The starting design is a 67-residue helical minibinder against the multifunctional methyltransferase subunit Trm112 from Neurospora crassa, and it sits on the target mainly through its third and fourth helices. All structures and effects here are computed predictions, so real binding may differ.

Target: MKVMTLNFLTCAVKNCKSSNDSFPLHPKEAELAKDDIEINPQLLINVLPRIDWAALRTTSTELGFPTLPEQPPSPEDLQSDEALLKELHELLMETQMMEGKLVCGHCGHEYAVKNGVANFLLPSHLV

Starting design: QSLKDRNFSRLALRTMRKLRKFTEKDFKDPEKMEDIFRDFAEIRKKGGYGSDNRLIGAYQKLLEIVL

A model of the two together, with the target as the first chain:
Amino acid sequence: MKVMTLNFLTCAVKNCKSSNDSFPLHPKEAELAKDDIEINPQLLINVLPRIDWAALRTTSTELGFPTLPEQPPSPEDLQSDEALLKELHELLMETQMMEGKLVCGHCGHEYAVKNGVANFLLPSHLV
Amino acid sequence: QSLKDRNFSRLALRTMRKLRKFTEKDFKDPEKMEDIFRDFAEIRKKGGYGSDNRLIGAYQKLLEIVL
């Protein structure tokens, strides 16, 4: 599962859907792998505004990455700073969570991650 | 189904219809991919995916196609 995928996952438990703490899910006991993916600068520039930056800062820090800046980079920053562009590409496109669990900050439900696949199937009483 | 589940289903179906037409080069196209991530951001803003395992699985499938 790509680290970027965490930015689009919320807790699926029915009682969590009204809570701000149901997003983002919090990675625990994570084992990461890096894929070698050709950088596409314009794709990253166009997609970055769709990323919840505060959630990315939270989850990337919990995964052990250096803390990201409080504000997202501008398109101009990504065009002019090759090291910044490469760092975000590595985090968003090349980093996968292979093992561990995703934990809801509201209800504490644990979604297992095995072989890079998160299990979001819930018992019927929780949906 | 609730109104929220119908709205999710409509948005998920819209996104799937776009992806069904994608070729390998479309997944590298900045504008087409931005449009897909705009749909994902809309789902996130409206409280995530639907309220049963079928709807949860449908959203997971969309994410796996793209990510």

On binder helix 3, Pro30, Met33, Phe37 and Phe40 cover a largely hydrophobic patch around the target's Phe8, Leu43 and Val47. Binder Glu34 forms a salt bridge with target Arg50, and binder Arg44 hydrogen-bonds to target Asn7 and Arg50. Helix 4 lies over the target's Leu9, Ala12 and Phe120.

Every replacement is in the binder, and each mutant is built on and compared with the best so far, the working design.

## Mutant 1: position 61

Changing Lys61 to Gln is predicted to be harmless but no help. Neither side chain holds a steady contact with the target, which may be why removing the charge matters so little. The starting design stays.

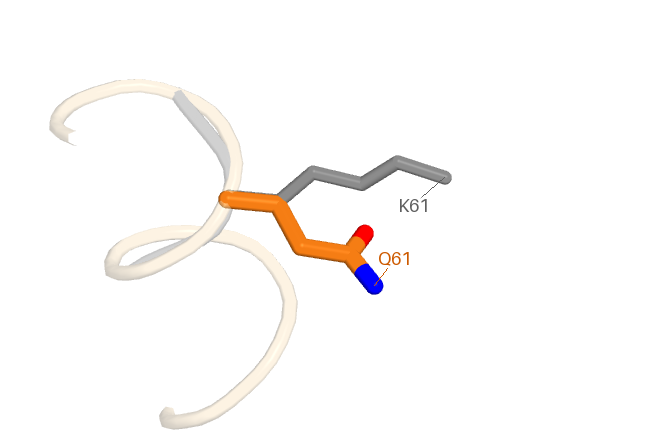
Lys61 to Gln, with the old side chain gray and the new one orange; target residues, blue in close-ups, are too distant to appear here. These views use one predicted model apiece and draw its polar contacts as dashes; the discussion ignores those that don't recur across predictions.

## Mutant 2: positions 37, 38, 40 and 47

Phe37 to Leu, Arg38 to Lys, Phe40 to Ala and Gly47 to Val together leave predicted binding about the same. The first three positions keep their partners, and Val47 adds packing against target Thr10 and Lys17. However, the binder shifts, and its Arg44 loses its hydrogen bonds to target Asn7 and Arg50. Gains and losses may cancel, and the set is not kept.

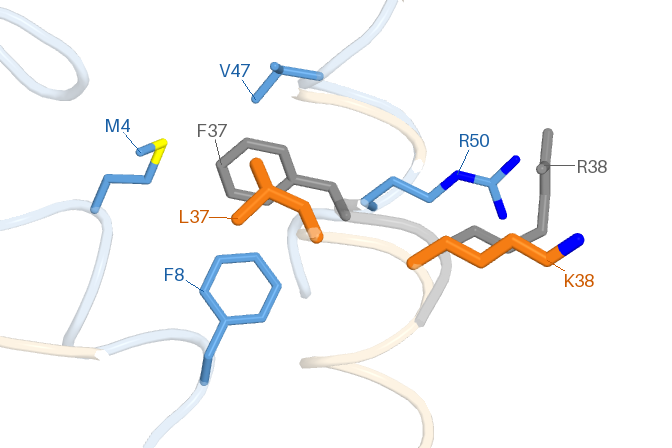
Phe37 to Leu and Arg38 to Lys, with target Met4, Phe8, Val47 and Arg50.

## Mutant 3: positions 30 and 49

With Pro30 to Leu and Tyr49 to Trp, the design is predicted to bind far worse, and both are dropped. Pro30 originally rests on target Gln42, Leu43 and Asn46, while Tyr49 lies against target Leu9 and Ala12 and hydrogen-bonds to the Thr10 backbone. The mutant cannot be placed reliably on the target. Larger side chains may not fit, but neither replacement can be blamed alone.

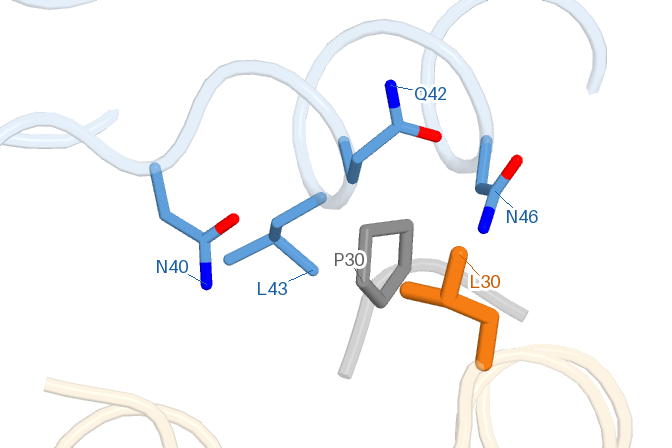
Pro30 to Leu, with target Asn40, Gln42, Leu43 and Asn46.

## Mutant 4: positions 27, 38, 50 and 61

The combination of Phe27 to Lys, Arg38 to Lys, Gly50 to Ser and Lys61 to Gln is expected to help, and becomes the working design. Contacts at the first three positions hardly change, but the binder settles differently. Gln61 now hydrogen-bonds to the backbone of target Ala118 and Phe120 and leans on Leu121, while binder Asn53 gains a hydrogen bond to target Lys17. Since Gln61 alone makes no difference, its new contacts probably depend on the shifted pose.

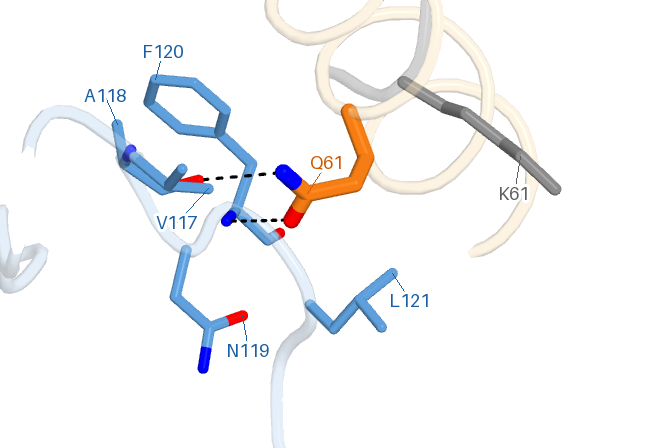
Lys61 to Gln, with the old binder laid onto the new pose beside target Val117 through Leu121.

## Mutant 5: positions 31, 33, 50 and 51

Glu31 to Ser, Met33 to Val, Ser50 to Glu and Ser51 to Tyr are together predicted to be very harmful, and are discarded. Tyr51 reaches target Lys17 and Val127, but position 50 loses its backbone hydrogen bond to Lys17. Val33 still meets target Leu43, yet nearby backbone hydrogen bonds to target Asn40 and Asn46 disappear. Loosening both places could explain the drop, though no single replacement is isolated.

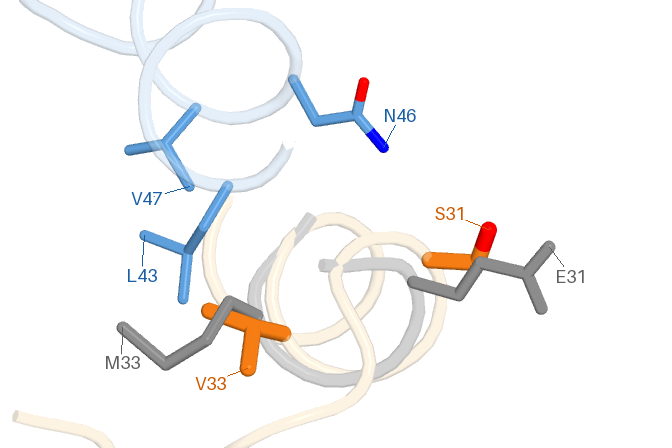
Met33 to Val and Glu31 to Ser, with target Leu43, Asn46 and Val47.

## Mutant 6: position 47

The mutant with Gly47 to Val alone is predicted to bind better, and is carried forward. Glycine only grazes target Lys17, whereas valine packs against both Thr10 and Lys17, probably filling a gap with its branched nonpolar side chain. The accompanying replacements in mutant 2, or its different background, may mask this benefit there.

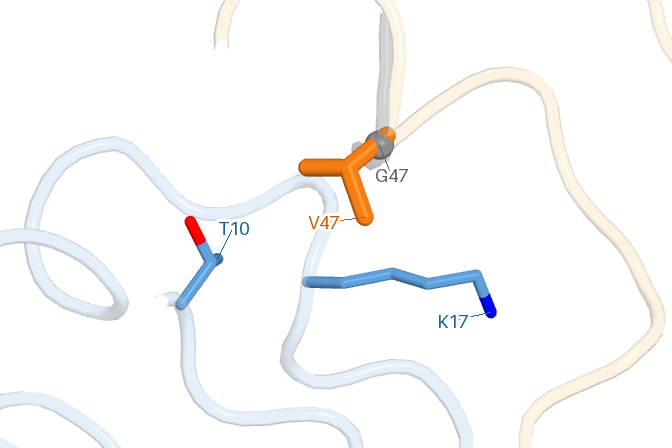
Gly47 to Val, with target Thr10 and Lys17.

## Mutant 7: positions 37 and 64

Pairing Phe37 to Leu with Glu64 to Ser is expected to help slightly, and both join the working design. Leu37 gives up target Met4 but keeps Phe8, Val47 and Arg50. Ser64 touches less of the target than glutamate does, while preserving the hydrogen bond to the Ala118 backbone. Nearby, binder Ile65 now meets target Val117, and the backbone of binder Leu67 bonds to target Lys2 and Thr5. The smaller serine may let the binder's tail settle closer, but the credit cannot be divided.

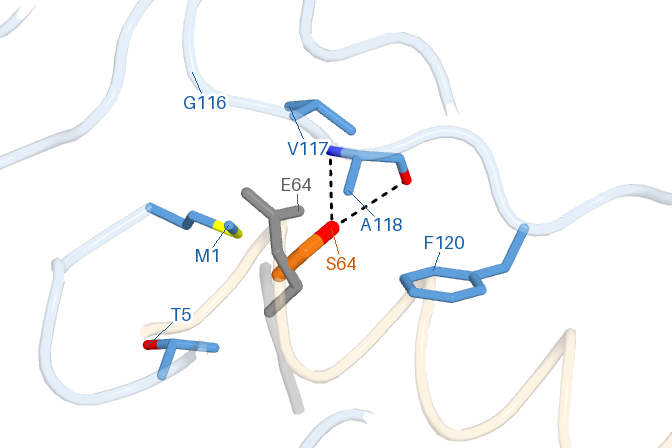
Glu64 to Ser, with target Met1, Thr5, Val117, Ala118 and Phe120.

## Mutant 8: position 61

No real change in binding is expected from Gln61 to Val. A hydrogen bond to the backbone of target Phe120 gives way to nonpolar contact with the same residue, apparently an even trade. The working design keeps Gln61.

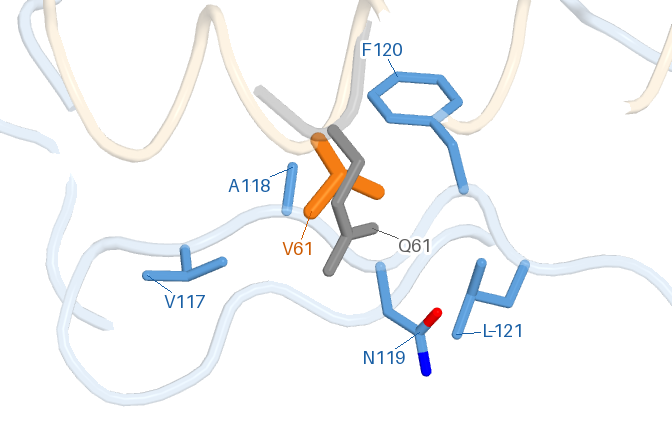
Gln61 to Val, with target Val117 through Leu121.

## Mutant 9: position 67

Shortening Leu67 to Val is predicted to be neutral, so leucine stays. The hydrogen bond to target Thr5 goes, but the backbone pairing with target Lys2 survives. This terminal residue works through its main chain, which probably explains the tolerance.

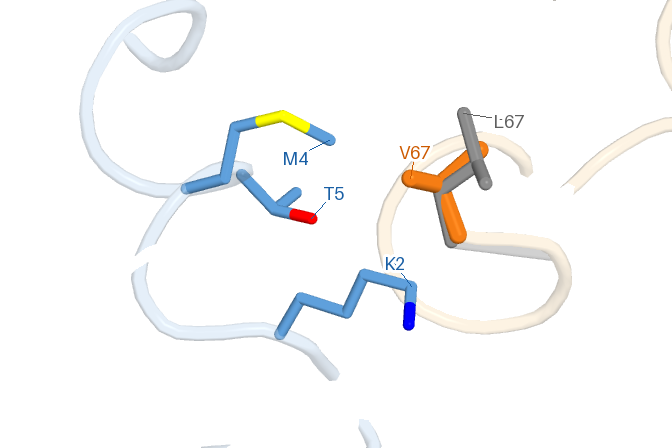
Leu67 to Val, with target Lys2, Met4 and Thr5.

## Mutant 10: position 54

Arg54 to Leu is expected neither to help nor to hurt. Both side chains lie against target Val127, suggesting that this contact needs only a stretch of hydrocarbon and no charge. Arg54 remains.

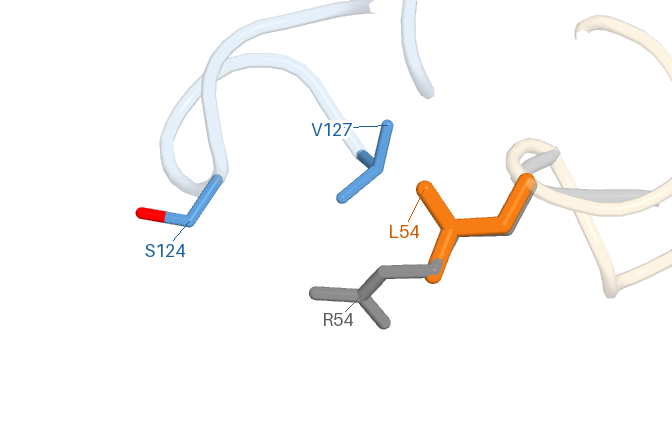
Arg54 to Leu, with target Ser124 and Val127.

## Mutant 11: position 60

Swapping Gln60 to Leu is predicted to be harmless, without a gain, and is not adopted. Leucine cannot make glutamine's hydrogen bond to the backbone of target Thr10, but it packs there and still covers target Leu9 and Phe120. Hydrophobic contact plausibly makes up for the lost bond.

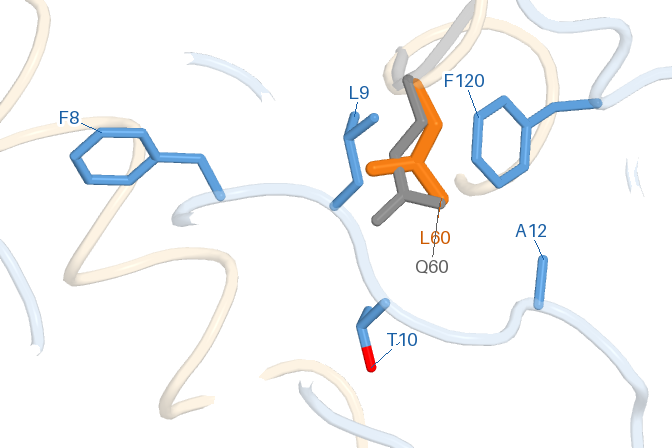
Gln60 to Leu, with target Phe8, Leu9, Thr10, Ala12 and Phe120.

## Mutant 12: positions 30 and 41

Together, Pro30 to Ser and Ala41 to Phe are expected to hurt, so the working design stands. Ser30 hydrogen-bonds to target Asn40 but abandons proline's contacts with Gln42, Leu43 and Asn46. Phe41 reaches much further than alanine, onto target Phe8, Val47, Arg50 and Ile51, while binder Glu34 loses its salt bridge to Arg50. Either the missing proline or crowding near that arginine could be responsible.

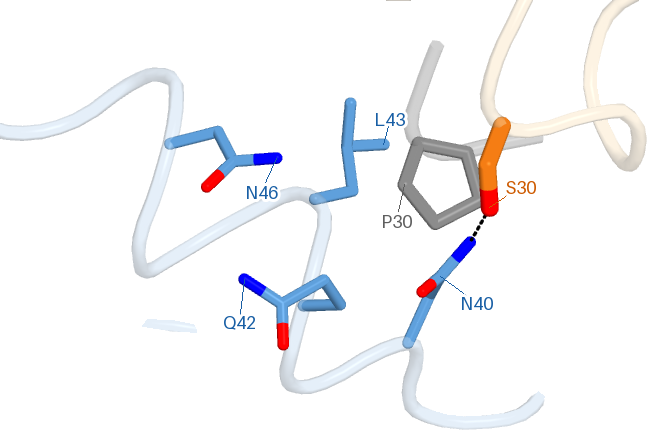
Pro30 to Ser, with target Asn40, Gln42, Leu43 and Asn46.

## Mutant 13: positions 27, 34, 40 and 60

A mutant carrying Lys27 to Met, Glu34 to Tyr, Phe40 to Gly and Gln60 to Glu is predicted to bind about as well as the working design, and is set aside. Tyr34 replaces the salt bridge to target Arg50 with packing and a hydrogen bond, and Glu60 retains the bond to target Thr10. Gly40 nearly loses touch with target Phe8, while Met27 picks up target Lys2. These effects may offset one another.

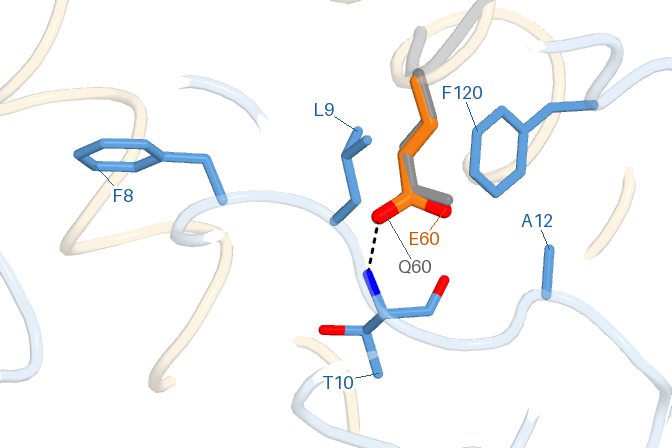
Gln60 to Glu, with target Phe8, Leu9, Thr10, Ala12 and Phe120.

## Mutant 14: positions 34 and 57

Glu34 to Asp with Gly57 to Ala makes little predicted difference, and neither is kept. The shorter acid still forms the salt bridge with target Arg50. Alanine, like glycine, only brushes target Ala12 and Phe120, so its methyl group seems to add little.

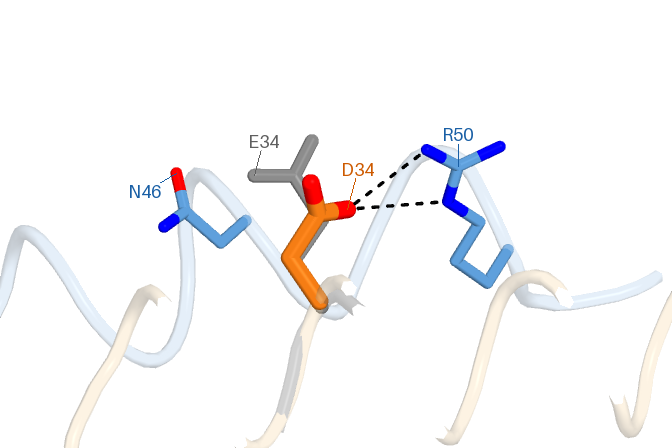
Glu34 to Asp, with target Asn46 and Arg50.

## The best design and what the predictions favor

Mutant 7 is the overall best, predicted to bind far better than the start, with a confidently modelled interface. It carries Phe27 to Lys, Phe37 to Leu, Arg38 to Lys, Gly47 to Val, Gly50 to Ser, Lys61 to Gln and Glu64 to Ser.

Final design: QSLKDRNFSRLALRTMRKLRKFTEKDKKDPEKMEDILKDFAEIRKKVGYSSDNRLIGAYQQLLSIVL

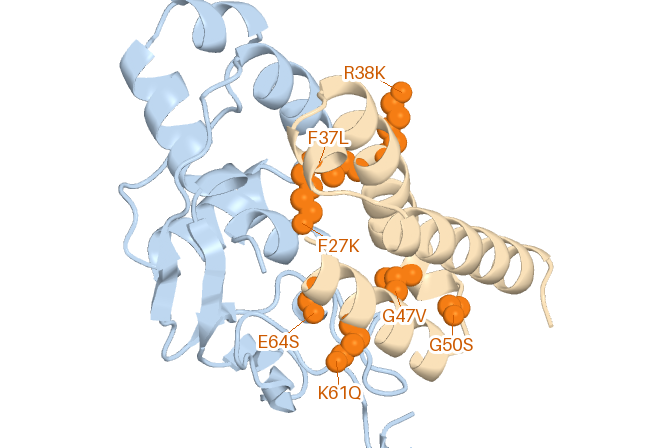
The final complex, with the target pale blue, the binder pale orange and side chains that differ from the start as orange spheres.

On helix 3, the predictions favor a nonpolar face, here Pro30, Met33, Leu37 and Phe40, over the target's Phe8, Leu43 and Val47. Beside it belong a partner for target Arg50 at binder position 34, either an acid or possibly tyrosine, and Arg44 to hydrogen-bond with target Asn7. Valine at binder position 47, against target Lys17, is the one replacement predicted to help on its own.

On helix 4 and the tail, they favor packing over target Leu9, Ala12 and Phe120, plus hydrogen bonds to the target's backbone from Asn53, a small polar Ser64 and the main chain of residue 67. Binder positions 54, 60 and 61 accept either polar or aliphatic side chains.

The changes to avoid are known only from combinations: replacing Pro30 while adding bulk at binder position 41 or 49, and altering the loop at positions 50 and 51 along with the start of helix 3. In these predictions, new aromatic contacts do not rescue a design that loses its hold around target Asn46.